The target is the TsaC protein from Bacillaceae, possibly a single domain of it.

Target sequence: MKYRHYAPNAPFYLVDGTREQIQQLVNERRNEGLKVGVMTTKENQEFYDADFVIACGERARLESVAEALYGTLRAFNQEDLDIIFGEVYPEQGVGQAIMNRLSKASGLQIIEK

Starting minibinder: MSIRERLEELERATREALAEARAAGEEGSEAANQLLSVLSLVEAYLLMLRFGRPVKEESVEKIERELREVEEEMAQ

This is the structural model for those sequences.
């Protein structure tokens, strides 16, 4: 059976914090000259100011996030990014499955704010 | 066709293909996941255009190729 890790090419960090805290990290990396991606949901997509922002489903419907997860992680390879920040999800029900996959994709790189 | 018009057509075509996959009971298939990837990219690029940021023609061409490949796989 083939190995099925869906890690993007660029370093991918999960950020356990507010969208304002994620935007601050984005600003810091962009001030360093890096191209920054953000993996978010439709509810927050327009909040972020980054080089590439992708919504992975709707936070109000975690099943939609789980459905889009693989495709969204692959989508970051379309752009030549230096770093990607991702939102976290509640580790209950469907959110637990989402977090298991995101933790694998990030290589357990979680930033706690 | 302009880049915006091409992206809008890609959005319509991809949503139609996803609806076909759902009707066929193929949610969660590799093809359905690839279609979700295409849709995510198209929506991201349309948002960039809405905020006045340029989208490269080669980015659109890559998405058009990906959708064609997925649709060909679904037709098998």
């Amino acid at each position: 059976m083939k190995y099925r890790h869906y890690a993007p090419n660029a370093p991918f960090y999960l950020v356990d914090g507010t969208r304002e805290q994620i935007q601050q990290l984005v600003n810091e990396r962009r001030n360093e000259g890096l191209k920054v991606g953000v993996m978010t949901t439709k509810e927050n997509q327009e909040f972020y100011d980054a080089d590439f922002v992708i919504a992975c489903g709707e936070r109000a419907r975690l099943e939609s996030v789980a459905e889009a997860l693989y495709g969204t992680l692959r989508a970051f390879n379309q752009e030549d990014l230096d770093i990607i920040f991702g939102e976290v999800y509640p580790e209950q029900g469907v959110g637990q499955a989402i977090m298991n996959r995101l933790s694998k994709a990030s290589g357990l790189q979680i930033i706690e704010k | 066709m302009s880049i915006r018009e091409r992206l809008e057509e890609l959005e319509r075509a991809t949503r139609e293909a996803l609806a076909e996959a759902r009707a066929a009971g193929e949610e969660g298939s590799e093809a359905a996941n690839q279609l979700l990837s295409v849709l995510s990219l198209v929506e991201a690029y349309l948002l960039m255009l809405r905020f006045g940021r340029p989208v490269k023609e080669e980015s659109v061409e890559k998405i058009e190729r990906e959708l064609r490949e997925v649709e060909e796989e679904m037709a098998q």

All structures and outcomes here are computed predictions, and none has been confirmed by experiment.

## Design 1: position 51

The edit is phenylalanine 51 to lysine, in the binder's second helix, where the ring rests against the target's Glu46. Predicted binding is greatly improved, and this design becomes the parent.

Lys51 hydrogen-bonds to the backbone of target Tyr48, while binder Glu43 and Leu47 pick up target Lys42 and Val53. Binder Leu41 loses touch with target Phe52. A flexible, positive side chain probably suits this acidic patch better than an aromatic ring.

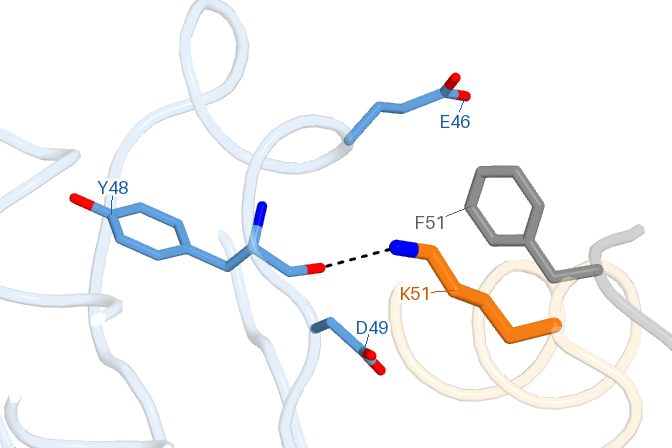
Phenylalanine 51 to lysine, with the old side chain in gray, the new one in orange, and target Glu46, Tyr48 and Asp49 in blue. Each close-up shows one of several predicted models, with close polar atoms joined by dashes; the description keeps to bonds found in a majority of the models.

## Design 2: position 53

Arginine 53 to lysine alters a binder loop residue that forms salt bridges with target Asp49 and Asp51, hydrogen-bonds to the Ala50 backbone and sits near the like-charged Arg30. Predicted binding is essentially unchanged, and the parent stays.

Lysine keeps all of these except the bridge to Asp51, which suggests that bridge is dispensable.

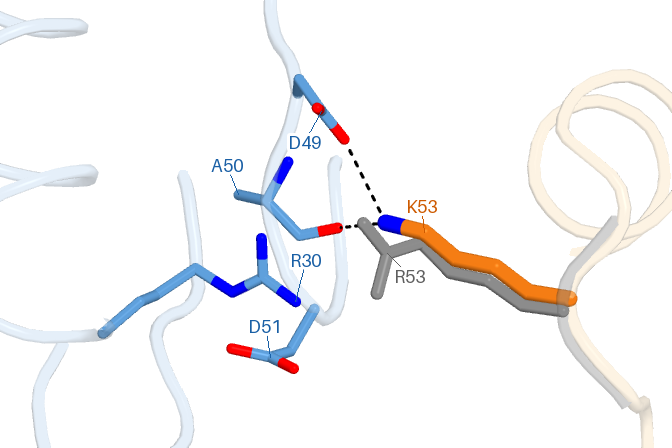
Arginine 53 to lysine, with target Arg30, Asp49, Ala50 and Asp51.

## Design 3: position 41

Leucine 41 to threonine changes a second-helix residue lying against target Ala75 and Gln78. Predicted affinity falls sharply, so the edit is dropped.

The binder can no longer be placed reliably on the target. Threonine is both shorter and more polar, and its hydroxyl may be hard to satisfy in a spot that held only hydrocarbon.

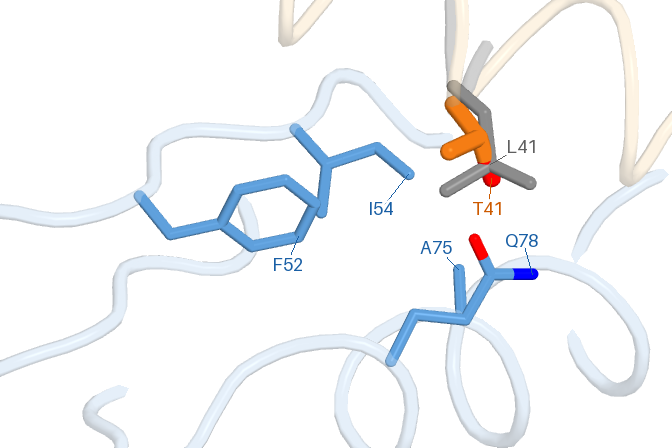
Leucine 41 to threonine, with target Phe52, Ile54, Ala75 and Gln78.

## Design 4: positions 43 and 51

This design combines glutamate 43 to aspartate with lysine 51 to histidine. In the parent, Glu43 forms a salt bridge with target Lys42, and Lys51 bonds to the backbone of target Tyr48. The predicted effect is strongly negative, and neither edit is kept.

The binder shifts, bringing Asp43 to target Pro11 and Tyr13 and leaving His51 without a lasting partner. Both replacements may lack the reach for the original interactions, but their effects cannot be separated.

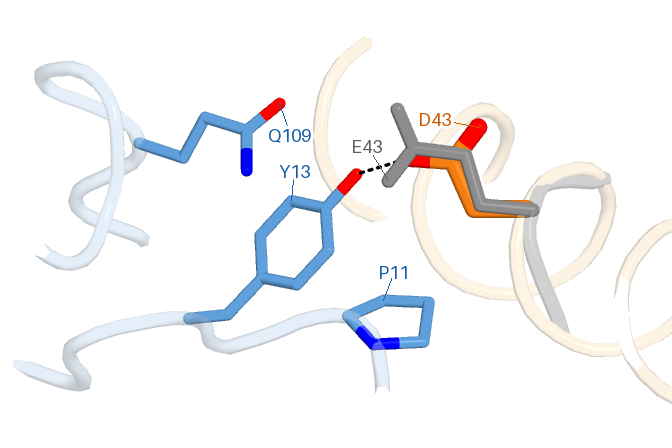
Glutamate 43 to aspartate near target Pro11, Tyr13 and Gln109, with the old binder laid onto the new pose.

## Design 5: position 40

The edit is serine 40 to methionine, midway along the second helix. The serine touches target Ile54 and hydrogen-bonds to the Ala55 backbone. Predicted affinity rises, making this the new parent.

Met40 gives up the hydrogen bond but spans target Ile54 and Ala68, and covering that nonpolar surface probably accounts for the gain. Binder Arg22 and Glu30 also form salt bridges with target Glu67 and Arg74, and Leu41 regains target Phe52, while binder Ala44 loses target Ile54.

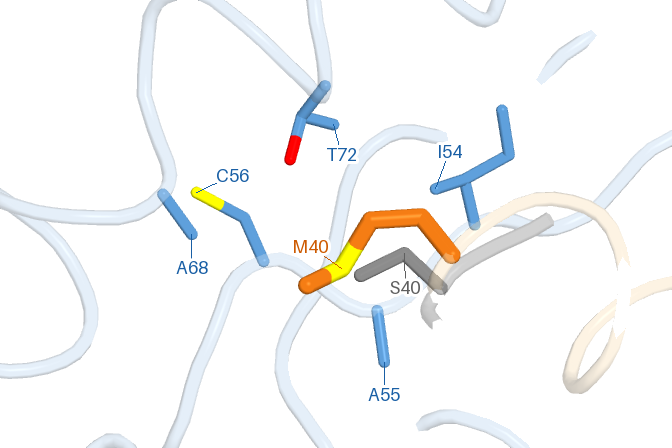
Serine 40 to methionine, with target Ile54, Ala55, Cys56, Ala68 and Thr72.

## Design 6: position 37

Serine 37 to aspartate replaces a second-helix residue that sits against target Gly71 and hydrogen-bonds to its backbone. Predicted binding is heavily reduced, and the serine stays.

No dependable binding arrangement emerges. Glycine lets the two helices approach closely, probably leaving little room for a charged group, and aspartate cannot donate a hydrogen bond as serine does.

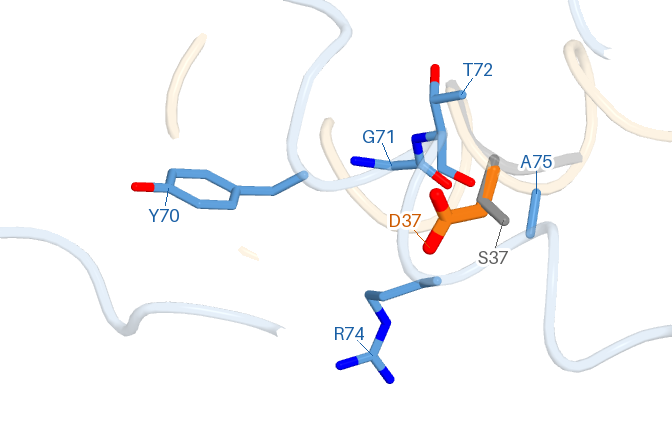
Serine 37 to aspartate, laid onto the parent's pose, with target Tyr70, Gly71, Thr72, Arg74 and Ala75.

## Design 7: positions 45 and 63

Tyrosine 45 to leucine comes with isoleucine 63 to aspartate. Tyr45, in the second helix, lies against target Phe52 and Gln78 and hydrogen-bonds to Gln78 and Glu79. Ile63, in the third, only grazes target Gln78. Predicted affinity falls steeply, and both edits are discarded.

The model finds no convincing placement. Leucine lacks tyrosine's ring and hydroxyl, and a charge at 63 could disturb the binder's own packing, so either edit might be responsible.

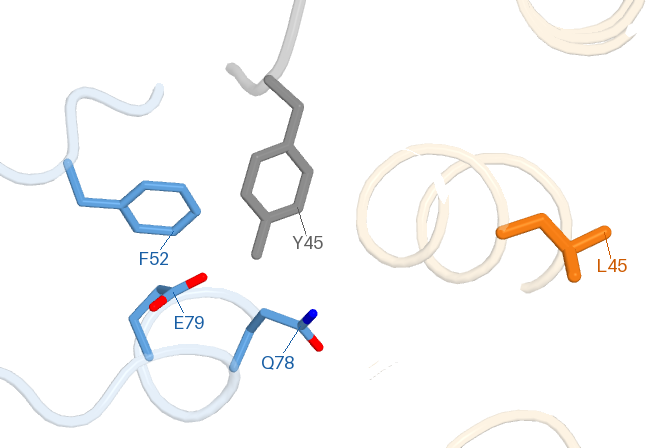
Tyrosine 45 to leucine, laid onto the parent's pose, with target Phe52, Gln78 and Glu79.

## Design 8: position 45

Tyrosine 45 to valine, made alone, replaces the same link to target Phe52, Gln78 and Glu79. The predicted effect is large and negative, so the parent stands.

The binder's placement is again uncertain, showing that an edit at 45 is enough to unsettle it. As with leucine, a purely aliphatic side chain apparently cannot replace aromatic packing combined with hydrogen bonding.

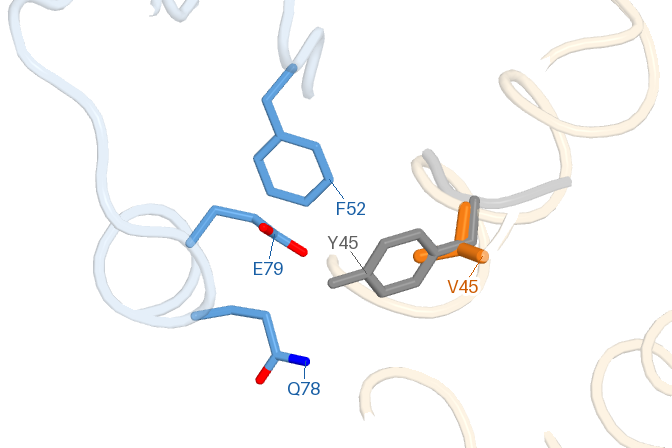
Tyrosine 45 to valine, laid onto the parent's pose, with target Phe52, Gln78 and Glu79.

## Design 9: position 47

Leucine 47 to valine shortens a second-helix side chain that leans on target Gln45 and Glu46. Predicted binding is much reduced, and leucine is retained.

The complex has no well-defined arrangement. Leucine's shape probably fits the hydrocarbon portions of these polar target residues, whereas valine reaches less far and is less favorable in a helix.

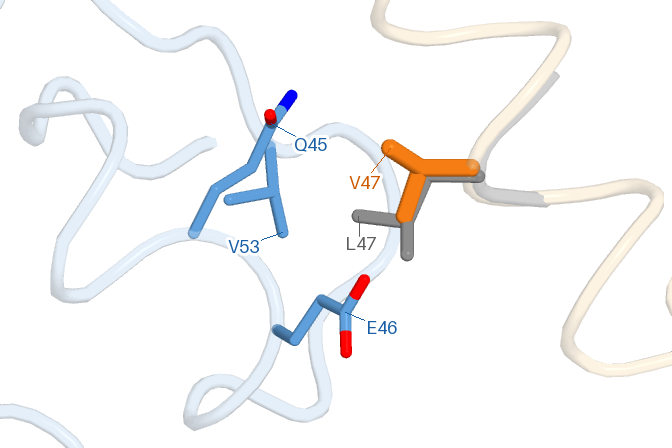
Leucine 47 to valine, laid onto the parent's pose, with target Gln45, Glu46 and Val53.

## Design 10: positions 36 and 63

The edits are leucine 36 to valine and isoleucine 63 to valine. Leu36, in the second helix, touches target Glu67, and Ile63 brushes target Gln78. Predicted affinity falls a long way, and neither edit goes forward.

The binder has no trustworthy position on the target. Trimming both side chains may loosen the helical bundle or its interface, though these peripheral contacts do not explain so large a loss.

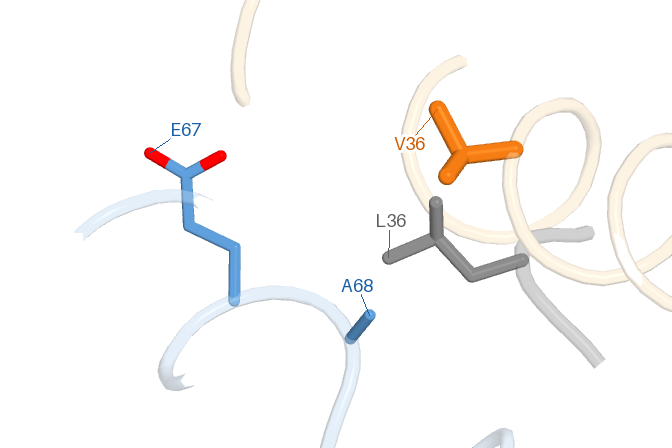
Leucine 36 to valine, with target Glu67 and Ala68.

## Design 11: position 44

Alanine 44 to valine enlarges a second-helix residue whose methyl group meets target Phe52. The predicted effect is strongly negative, and alanine stays.

The binder docks differently, with Val44 against target Glu63 and Val94. The original fit against Phe52 is probably too tight for a branched side chain.

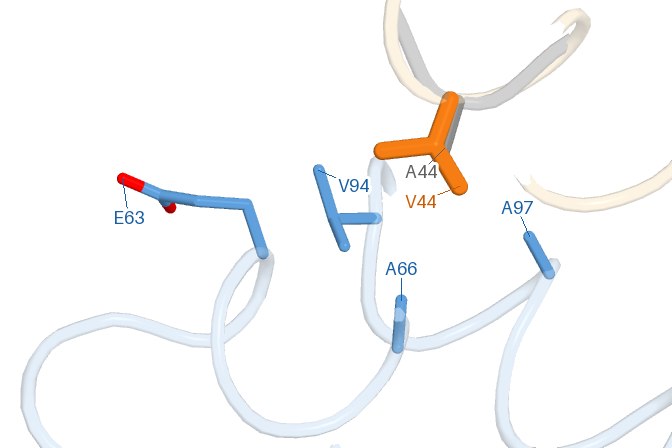
Alanine 44 to valine near target Glu63, Ala66, Val94 and Ala97, with the old binder laid onto the new pose.

## Design 12: position 63

Isoleucine 63 to leucine reshapes the third-helix residue at the fringe of target Gln78. Predicted binding is reduced, so the edit is set aside.

Leu63 makes the same glancing contact. Elsewhere, binder Ser37 loses its hold on target Gly71 and Lys51 moves off target Glu46, although binder Leu36 and Ala44 gain target Ala68 and Ile54. Position 63 may act indirectly, by influencing how the second helix sits.

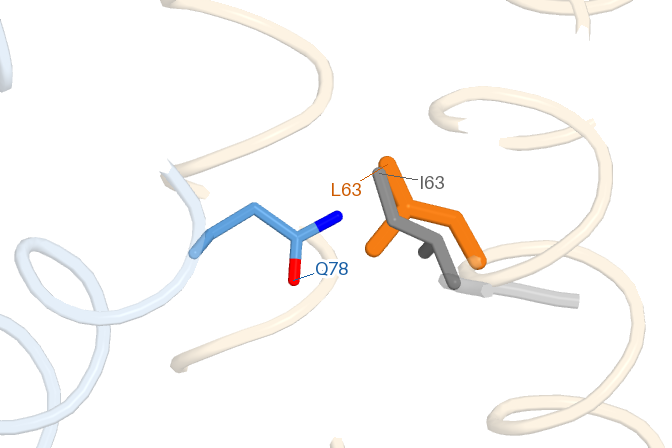
Isoleucine 63 to leucine, with target Gln78.

## Design 13: positions 43 and 44

Glutamate 43 to glutamine is paired with alanine 44 to proline. The old residues provide the salt bridge to target Lys42 and the close fit against target Phe52. Predicted affinity falls substantially, and the parent is kept.

The binder adopts another pose, with Gln43 bonding to target Tyr13 and Gln109, and Pro44 among target Pro11, Leu34, Asp82 and Ile83. Proline tends to distort helices and glutamine removes a charge, and either could contribute.

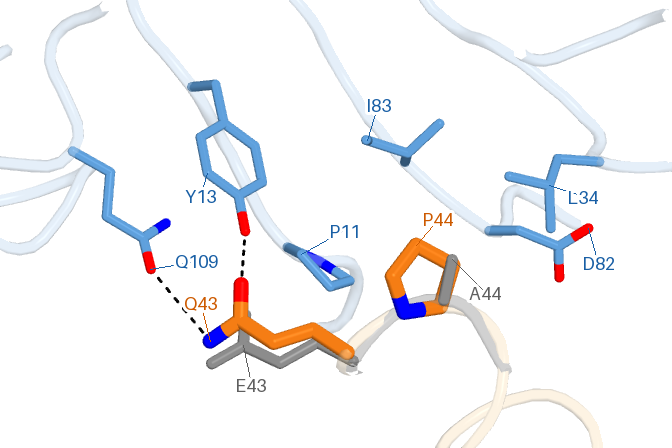
Alanine 44 to proline and glutamate 43 to glutamine near target Pro11, Tyr13, Leu34, Asp82, Ile83 and Gln109, with the old binder laid onto the new pose.

## Design 14: position 47

Leucine 47 to tyrosine puts an aromatic ring where leucine meets target Gln45 and Glu46. Predicted binding is sharply reduced, and the edit is dropped.

In a different docking arrangement, Tyr47 lies against target Asn9, Ala10, Pro11 and Asp82. Since both smaller valine and larger tyrosine fare badly, the original site seems to select for leucine's size and shape.

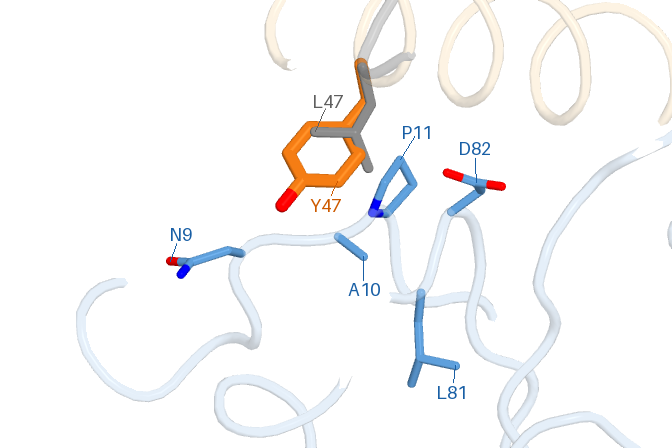
Leucine 47 to tyrosine near target Asn9, Ala10, Pro11, Leu81 and Asp82, with the old binder laid onto the new pose.

## Design 15: positions 37 and 40

This design makes two edits, serine 37 to glutamate and methionine 40 to alanine. Ser37 bonds to the backbone of target Gly71, and Met40 covers target Ile54 and Ala68. Predicted binding is about unchanged, and the parent stays.

The pose, however, is different. Glu37 forms salt bridges with target Arg29 and Lys113, despite nearby Glu28, and Ala40 meets target Tyr13. These new contacts may offset the lost ones, so the result does not show that the original site tolerates either edit.

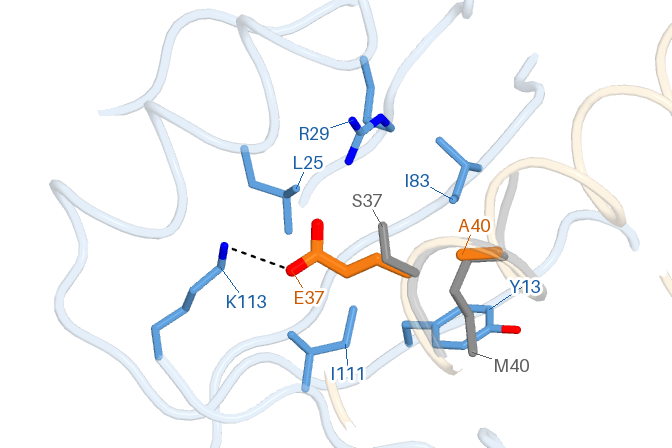
Serine 37 to glutamate and methionine 40 to alanine near target Tyr13, Arg29, Ile111 and Lys113, with the old binder laid onto the new pose.

## Design 16: positions 41 and 48

Leucine 41 to valine accompanies methionine 48 to leucine, both in the second helix. Leu41 contacts target Phe52, Ala75 and Gln78, and Met48 also rests on Phe52. The predicted effect is positive, and both edits pass into the new parent.

Val41 keeps the same partners, while Leu48 only skims target Ala50 and Asp51. Binder Asn33 and Tyr45 gain packing against target Tyr70 and Glu79. The salt bridges from binder Arg22 and Glu30 disappear, as does Leu36's contact with target Glu67.

The helix may seat better, but neither edit can be credited alone. Valine is close to threonine in shape, which hints that polarity was the problem in design 3, although the surrounding sequence differs.

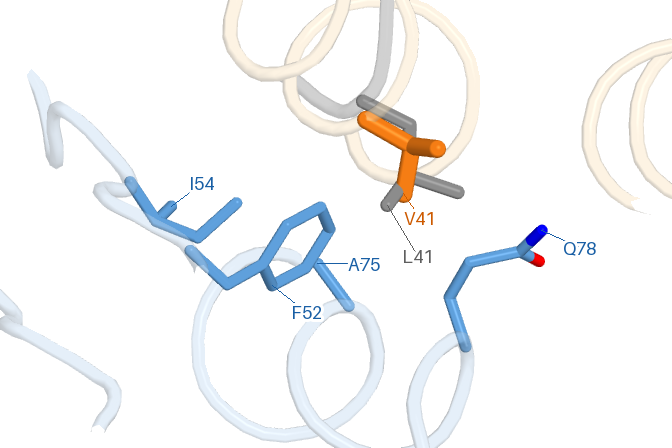
Leucine 41 to valine, with target Phe52, Ile54, Ala75 and Gln78.

## Design 17: position 58

Glutamate 58 to alanine changes a third-helix residue with no persistent target contact. The predicted effect is roughly neutral, and the edit is not adopted.

Ala58 also stays clear of the target, consistent with a position that adds little to the interface.

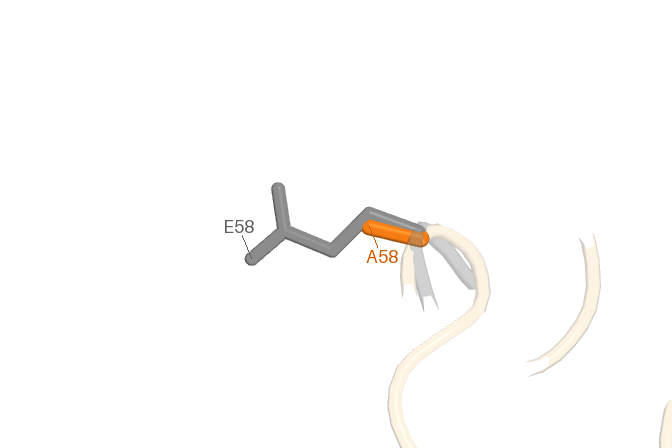
Glutamate 58 to alanine, with no target residue close enough to draw.

## Design 18: positions 26 and 38

The edits are glutamate 26 to isoleucine, in a binder loop, and valine 38 to isoleucine, in the second helix. Neither old residue consistently touches the target. Predicted affinity falls, and both edits are discarded.

The isoleucines make no stable target contact either. Binder Tyr45 loses its packing against target Glu79 and Ser59 its hydrogen bond to that residue, while Glu30 regains its bridge to target Arg74. The effect is presumably indirect, and the contacts do not reveal which edit causes it.

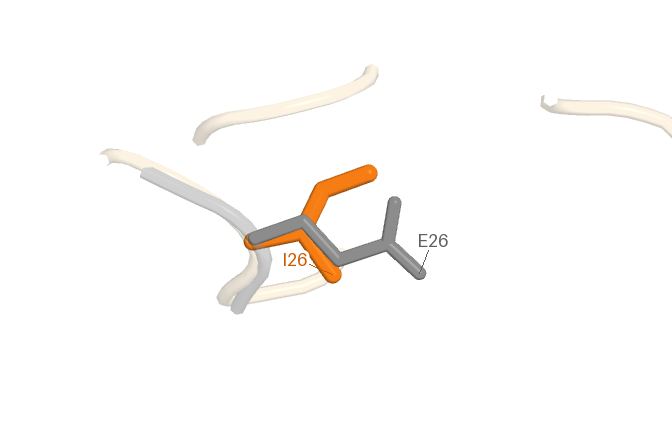
Glutamate 26 to isoleucine, with no target residue close enough to draw.

## What the predictions favor

The best overall is design 16, which carries serine 40 to methionine, leucine 41 to valine, methionine 48 to leucine and phenylalanine 51 to lysine. Its modelled interface is confident, and its predicted binding is greatly improved over the start.

Final sequence: MSIRERLEELERATREALAEARAAGEEGSEAANQLLSVLMVVEAYLLLLRKGRPVKEESVEKIERELREVEEEMAQ

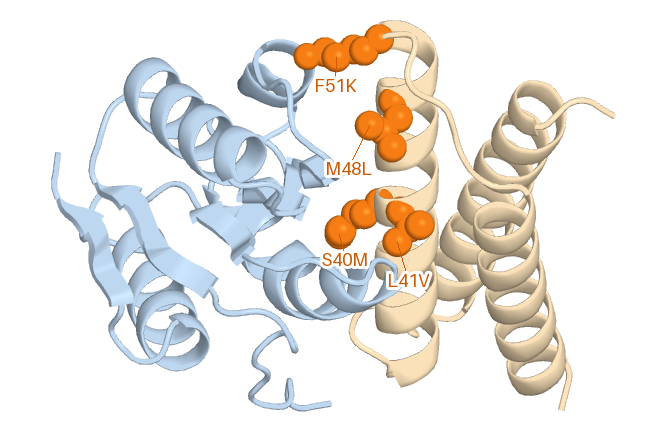
The final complex, with the target in pale blue, the binder in pale orange, and side chains that differ from the start as orange spheres.

The binder's second helix carries most of the interface. At its center, the predictions favor a long nonpolar side chain at 40, where methionine covers target Ile54, Ala68, Gly71 and Thr72. They favor small residues where the fit is close: serine at 37 against target Gly71 and alanine at 44 against Phe52. Position 41 does best with an aliphatic residue, with valine supported only alongside leucine at 48. Tyr45 supplies a ring and hydrogen bonds for target Phe52, Gln78 and Glu79, and Leu47 fits against target Gln45, Glu46 and Val53.

Around this center, the favored design matches the target's charges. Binder Lys51 bonds to the backbone of target Glu46 and Tyr48, Arg50 pairs with Glu46, and either arginine or lysine at 53 meets Asp49. Binder Glu43 pairs with target Lys42, though it is never edited alone. From the third helix, Ser59 and Lys62 hold the target's Gln78 and Glu79 region, and isoleucine is preferred at 63.

The predictions argue against acidic residues at 37 for this pose, threonine at 41, added bulk or proline at 44, aliphatic replacements at 45, and a smaller or larger residue at 47. Edits with little or no target contact also call for care, since they too can reduce predicted binding.